Interviewer: The target is a bacterial DUF5666 domain-containing protein: MTRRLTISAAFALLLLGAPGMSAHDEFRIIGTIAKRQESQLDVKTKEGKTISIALNKETFISRDKKKVAIAELRIGRSVVVDALGDSIDELVALEVRLVPSLAAAPAK

The starting design is an 85-residue minibinder: SSKEKKEIRKIIINLLIKLYPIVKILEEMLDEGNLDEEKIEKLEKEAEKVIKQIKEYLAKLDDPRLQQFFNMIYNRFMVVVKKLQ

Backbone model:
């Protein structure tokens, strides 16, 4: 009885240390919009890699927790994209959040 | 078959993408205090219809990752519905 509770606590720590297991179908892409088409968003990450993500008419797009039009997804804007897919090459967006770019105005 | 399972996965993903905005709108209505009961009831019924479809397709797969992601969205739906009661 008591030893199994100890194993459960270690299992909880293992889950916290292995976030990739929950990310196989769910992806979070953070970066700058590099290309924008009707049904596709290309996001350039901090590492310089460009990730292509499919959009559909039902994708939730927001800024400051408010729904915004797809026209707000302009090249150069910073975004956080939550996406689903079998791999990084087959992503469909669940949500696109427009976020501030703190580095865009270093003089301020 | 492998091809059939891939097609079923695509169907489930599209249904999840339909469900997620419904849950987000309900959460926004709760957060803003917008208690339009008719709109809430319509959204809850639509979400329940989509959830039923996801469950039926998931039953055809052994895909614990996709099941886990659905369970997360479903839990958020159940929480927001309870709070809107």
């Amino acid at each position: 009885m008591t030893r199994r509770l100890t194993i459960s606590a270690a299992f909880a720590l293992l889950l916290l240390g292995a976030p990739g297991m929950s990310a196989h179908d769910e992806f979070r892409i953070i970066g700058t919009i590099a290309k924008r088409q009707e049904s596709q968003l290309d996001v350039k990450t901090k590492e310089g890699k460009t990730i292509s993500i499919a959009l559909n008419k039902e994708t939730f797009i927001s800024r400051d927790k408010k729904k915004v039009a797809i026209a707000e997804l302009r090249i150069g804007r910073s975004v956080v994209v939550d996406a689903l897919g079998d791999s990084i090459d087959e992503l469909v967006a669940l949500e696109v959040r427009l976020v501030p770019s703190l580095a865009a105005a270093p003089a301020k | 078959s492998s091809k059939e399972k891939k097609e079923i996965r695509k169907i489930i993903i599209n249904l999840l993408i339909k469900l997620y905005p419904i849950v987000k709108i309900l959460e926004e209505m709760l957060d803003e205090g917008n208690l339009d009961e008719e709109k809430i009831e319509k959204l809850e019924k639509e979400a329940e219809k989509v959830i039923k479809q996801i469950k039926e397709y998931l039953a055809k797969l052994d895909d614990p990752r996709l099941q886990q992601f659905f369970n997360m969205i479903y839990n958020r739906f159940m929480v927001v519905v309870k709070k809107l009661q």

Where do they meet?

Designer: The binder's first helix lays Ile13, Leu16, Ile17 and Tyr20 across target strand residues Leu84, Val92 and Leu94, with salt bridges on either side. Its third helix meets the target loop around Asp25. All structures and binding effects here are model predictions, not experimental findings.

Interviewer: Call the best design so far the reference. How does I17Y/E32K fare against it?

Designer: Predicted binding is severely impaired. Binder Ile17 sits against target Val92 and Leu94, and binder Glu32 pairs with target Lys66; the variant has no reliable pose. Crowding by tyrosine or repulsion between lysines could be responsible.

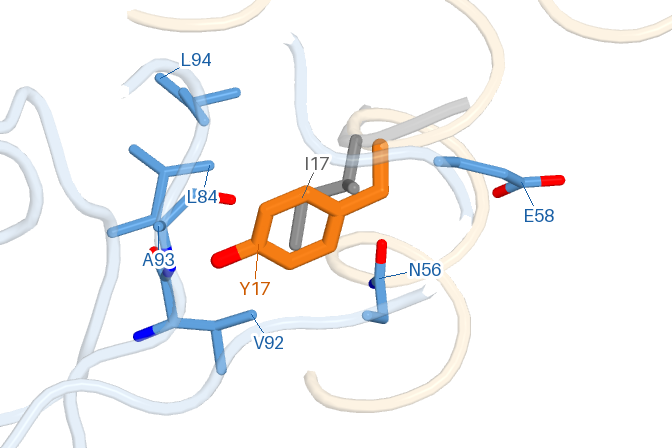
I17Y overlaid on the reference pose, with the old side chain gray, the new one orange and target residues, including Val92 and Leu94, blue. In every panel, a dashed line is a polar contact in that particular model; the discussion ignores those that don't recur across predictions.

Interviewer: Would K18A/E28Q be preferred over the reference?

Designer: No, neither is predicted to bind better. Binder position 18 loses its contact with target Glu58, which therefore seems dispensable, while position 28 only grazes the target before and after.

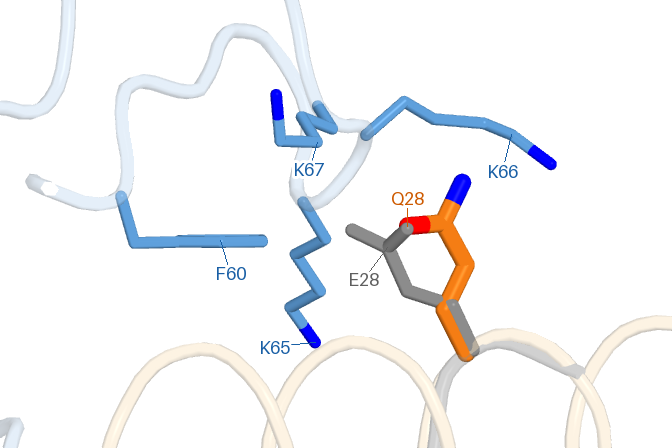
E28Q near target Phe60 and Lys65 to Lys67, with the reference overlaid on the new pose.

Interviewer: Does K6R/E28I/E32R bind more poorly?

Designer: No, modelled binding is comparable. The pose shifts and the salt bridges to target Glu90 and Lys66 disappear, while binder Ile28 settles against target Phe60. Gains and losses may cancel, or each may matter little.

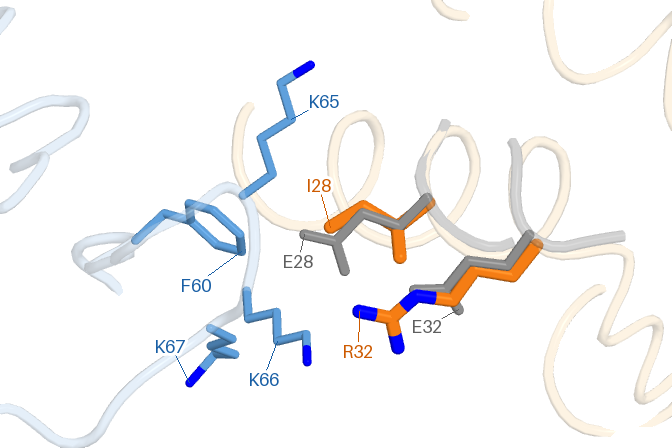
E28I/E32R beside target Phe60, Lys65, Lys66 and Lys67.

Interviewer: How does K18R/Y20H/L35E affect the bound state?

Designer: It is predicted to be greatly destabilised, with no dependable placement. In the reference, binder Tyr20 covers target Leu94 and hydrogen-bonds to target Glu95, binder Lys18 meets target Glu58, and binder Leu35 makes no lasting contact. Losing tyrosine is a plausible cause, but it isn't isolated.

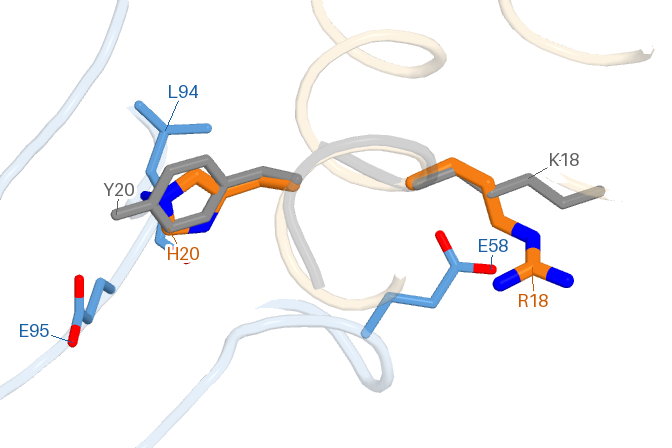
K18R/Y20H overlaid on the reference pose near target Glu58, Leu94 and Glu95.

Interviewer: Is K24E worse at binding?

Designer: No, the predictions are comparable. Binder position 24 still touches target Phe60 but now brings a negative charge near target Glu95. The pose shifts and binder Ile17 reaches target Glu58, perhaps offsetting any repulsion.

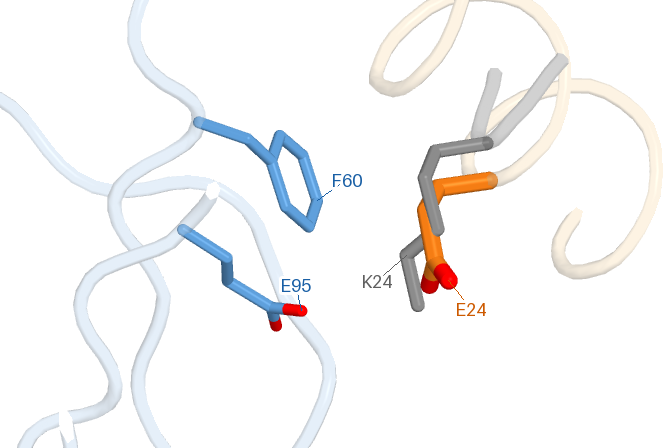
K24E beside target Phe60 and Glu95.

Interviewer: Would L66I disrupt binding?

Designer: No, computed binding looks undisturbed. Binder Leu66 has a backbone hydrogen bond with target Asp25, which isoleucine merely brushes. In the shifted pose, binder Asn71 picks up target Leu15.

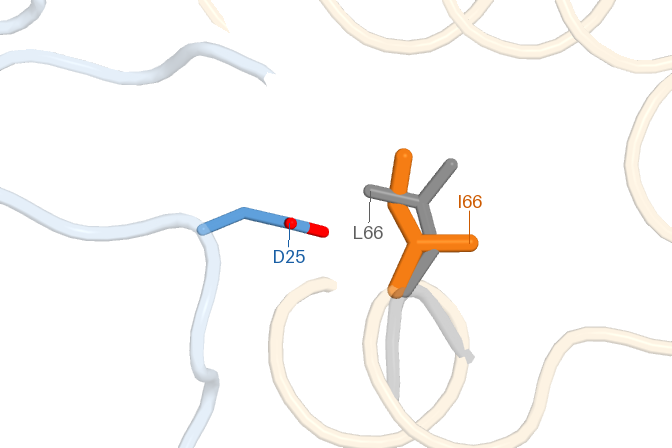
L66I near target Asp25, with the reference overlaid on the new pose.

Interviewer: Characterise the outcome of E32I.

Designer: Predicted binding is essentially unchanged. The salt bridge to target Lys66 goes, the pose moves, and binder Arg65 pairs with target Asp25. Simply losing that bridge probably doesn't explain I17Y/E32K.

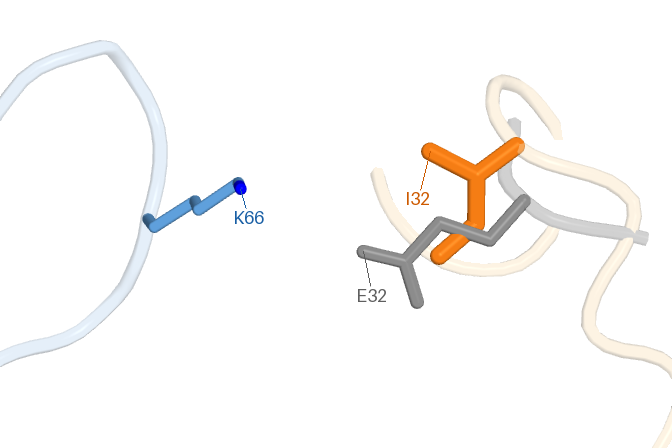
E32I beside target Lys66.

Interviewer: Would K24N be preferred for engaging the target?

Designer: No, the model favors neither. Binder position 24 trades target Phe60 for a hydrogen bond to target Glu95. The binder shifts, gaining hydrogen bonds to target Asn56 and Asp82 but losing salt bridges to target Glu90 and Asp25, apparently an even exchange.

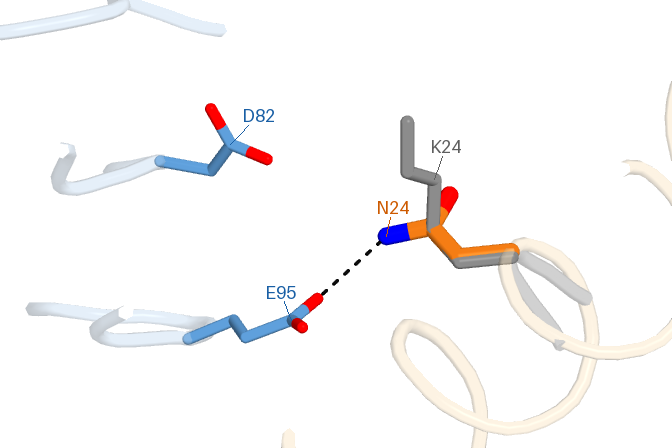
K24N near target Asp82 and Glu95, with the reference overlaid on the new pose.

Interviewer: Would you say K18R/Y20I/E28Q binds more poorly?

Designer: Yes, far more poorly in the prediction, and no convincing pose emerges. Isoleucine lacks the ring and hydroxyl that binder Tyr20 offers target Leu94 and Glu95. However, both variants replacing that tyrosine so far also carry K18R, so arginine remains a suspect.

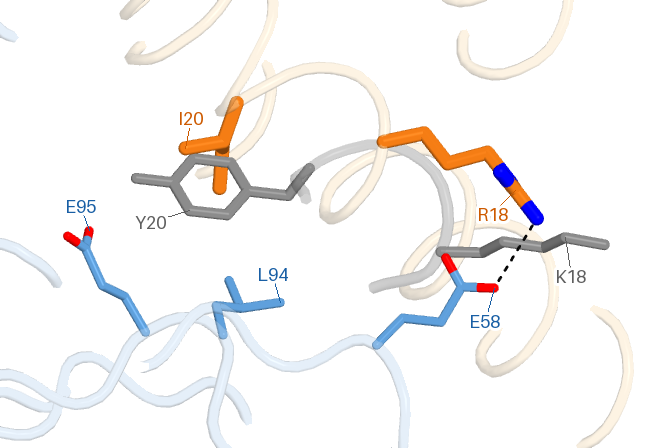
K18R/Y20I beside target Glu58, Leu94 and Glu95.

Interviewer: What does E28Q/R65K/F69I do to the bound state?

Designer: It is predicted to be stabilised, making this the new reference. Binder Gln28 now hydrogen-bonds to the backbone of target Lys65. Binder position 65 moves from target His24 to Ala23 and Asp25, where a positive charge should suit. Binder position 69 keeps target Leu84 but swaps Glu26 and Leu94 for Asp25. No substitution can take sole credit.

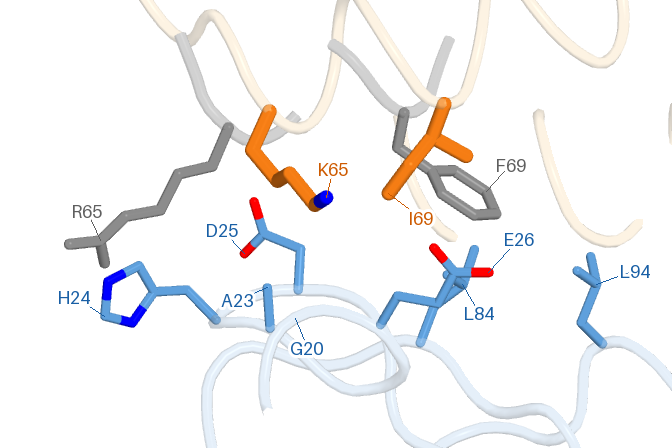
R65K/F69I among target Ala23 to Glu26, Leu84 and Leu94.

Interviewer: Is L16F/K24H worse than this reference?

Designer: Yes, predicted binding is much worse, with no trustworthy pose. Phenylalanine may be too bulky where binder Leu16 meets target Leu84. Binder Lys24 now forms a salt bridge with target Glu95 that histidine would probably lose, although earlier substitutions there are tolerated.

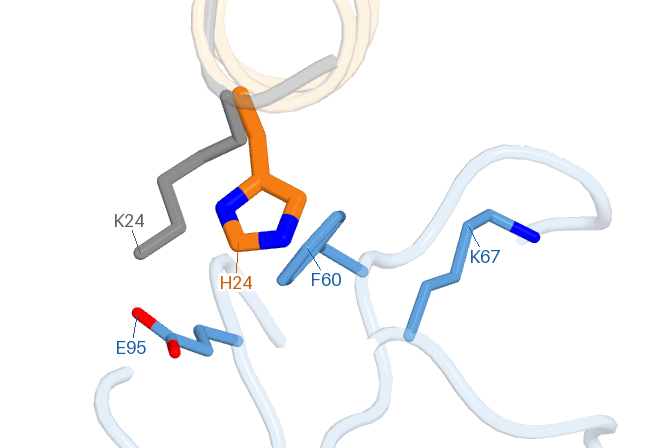
K24H overlaid on the reference pose near target Phe60, Lys67 and Glu95.

Interviewer: Would P21Y disrupt binding?

Designer: No, it greatly enhances predicted binding and is carried forward. Binder Pro21 touches only target Phe60, whereas tyrosine spans target Glu58, Thr59, Phe60 and Lys67. The pose shifts, bringing binder Ile25 onto target Lys67 and binder Asp31 to target Arg4, though binder Gln28 loses its hydrogen bond. The ring probably covers unused surface, and removing proline may also steady the helix.

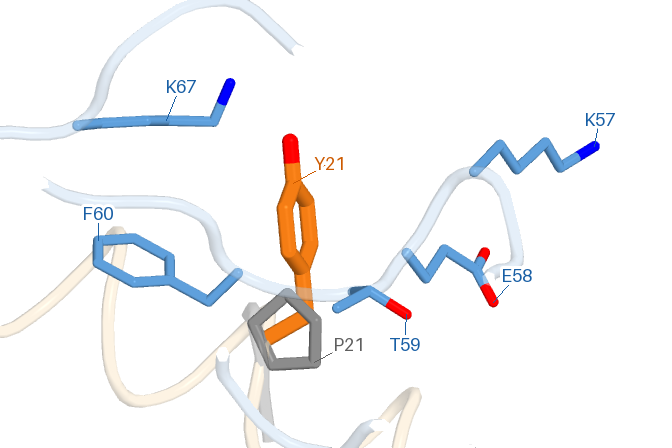
P21Y near target Glu58, Thr59, Phe60 and Lys67, with the previous reference overlaid on the new pose.

Interviewer: What is the outcome of Y21F/D63E?

Designer: Sharply impaired binding, by prediction. The binder's ring at 21 leaves target Phe60 and Lys67 for Asn56 and Leu94, and binder Ile13, Lys18 and Ile25 lose contacts. Binder position 63, formerly near target Asp25, holds no contact. The tyrosine hydroxyl may help set the pose, though two things change together.

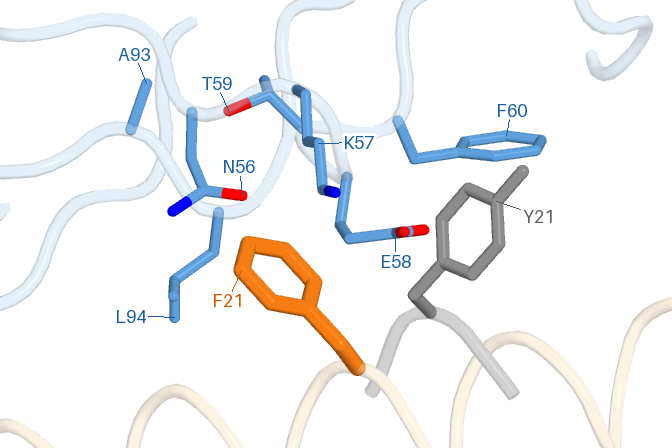
Y21F among target Asn56, Glu58, Thr59, Phe60 and Leu94.

Interviewer: Would E27F/K65Y/Q68E be preferred?

Designer: No, the reference is predicted to bind far better, and the variant cannot be placed reliably. Of these binder residues, only Lys65 has a steady contact, with target His24. Removing a positive charge and adding a negative one near target Asp25 and Glu26 may be unfavorable.

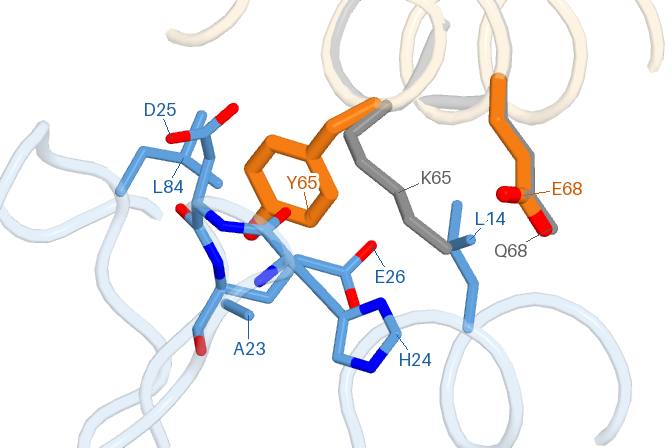
K65Y/Q68E overlaid on the reference pose near target His24, Asp25 and Glu26.

Interviewer: Does Y20F bind more poorly?

Designer: No, computed binding is comparable. Phenylalanine still rests on target Leu94 and Glu95 without the hydrogen bond, suggesting that the ring matters more than the hydroxyl here. The reference keeps tyrosine.

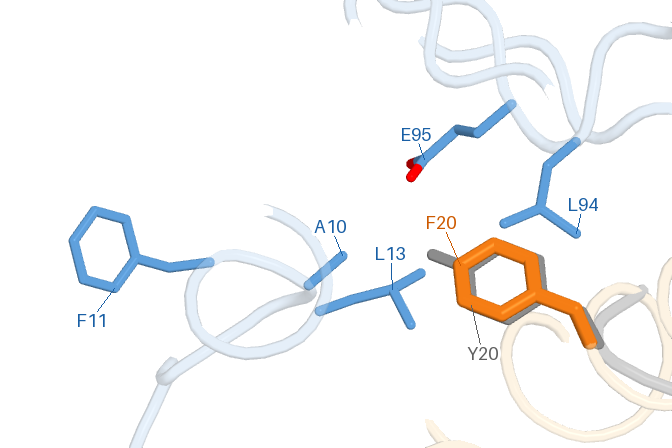
Y20F with target residues including Leu94 and Glu95.

Interviewer: How does L30M affect the bound state?

Designer: It is practically unaltered in the model. Binder Leu30 only skims target Met1 and Thr2, and methionine makes no persistent contact, as fits a peripheral position.

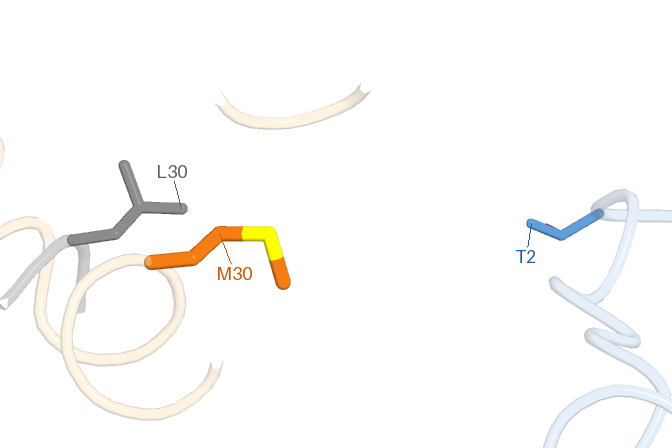
L30M near target Thr2.

Interviewer: Is I13E/Q28Y/D63E worse at binding?

Designer: No, they're predicted to be comparable. Binder position 13 keeps target Leu84 but puts a like charge near target Asp86. Binder position 28 goes from glancing contact to lying against target Phe60, Lys65 and Lys66, possibly compensating. D63E again removes the approach to target Asp25; its tolerance here points toward Y21F as the earlier problem.

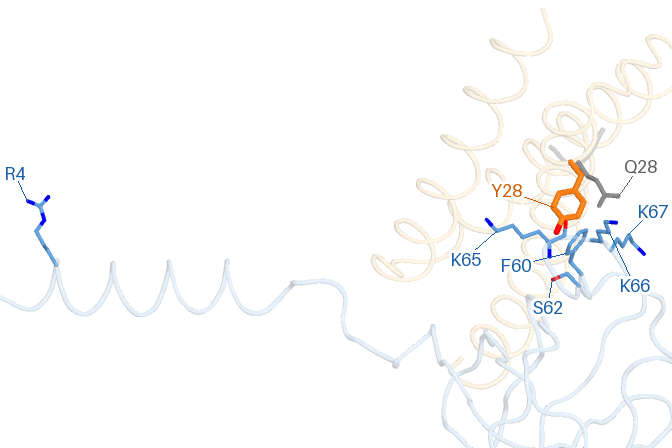
Q28Y with target residues including Phe60, Lys65 and Lys66.

Interviewer: Would K24S/L66R disrupt binding?

Designer: No, it enhances predicted binding and becomes the reference. Binder Ser24 keeps target Phe60 but gives up lysine's salt bridge to target Glu95. Binder position 66 leaves target Asp25 to form a salt bridge with target Asp86. As the pose shifts, binder Tyr20 reaches target Phe60, while bridges to target Asp25 and Arg4 vanish. The new charge pair or the smaller serine could explain the gain.

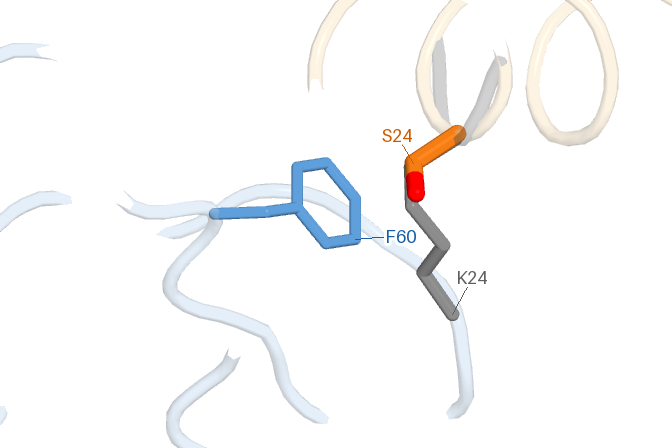
K24S beside target Phe60, with the previous reference overlaid on the new pose.

Interviewer: Which design is best overall?

Designer: The one carrying P21Y/K24S/E28Q/R65K/L66R/F69I, with a confidently modelled interface and far better predicted binding than the start: SSKEKKEIRKIIINLLIKLYYIVSILEQMLDEGNLDEEKIEKLEKEAEKVIKQIKEYLAKLDDPKRQQIFNMIYNRFMVVVKKLQ

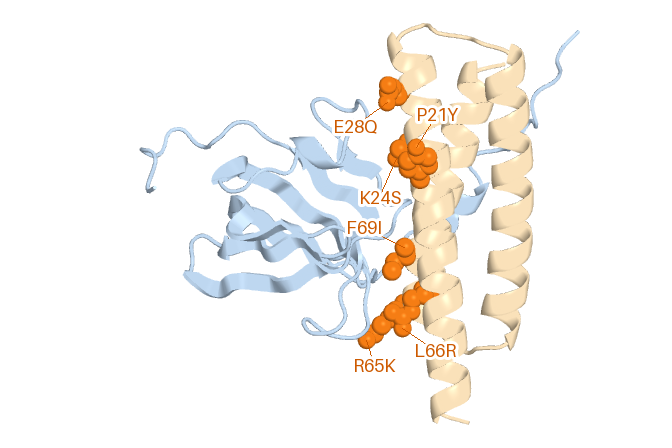
The final complex, with the target pale blue, the binder pale orange and side chains that differ from the start as orange spheres.

Interviewer: What does this target want from a binder?

Designer: The predictions favor a hydrophobic helical face, with binder Ile13, Leu16 and Ile17 over target Leu84, Val92 and Leu94, and an aromatic ring at binder position 20. The clearest single gain is binder Tyr21, against target Glu58, Phe60 and Lys67. As parts of combined changes, they also favor a small serine at binder position 24, glutamine at 28, lysine at 65, arginine at 66 facing target Asp86, and isoleucine at 69 on target Leu84. The salt bridges from binder positions 6 and 32 appear expendable.

Things to avoid in the binder, all inferred from combined substitutions, are bulky aromatics at 16 or 17, histidine or isoleucine at 20 alongside Arg18, phenylalanine at 21, and a more negative third helix beside the target's acidic loop.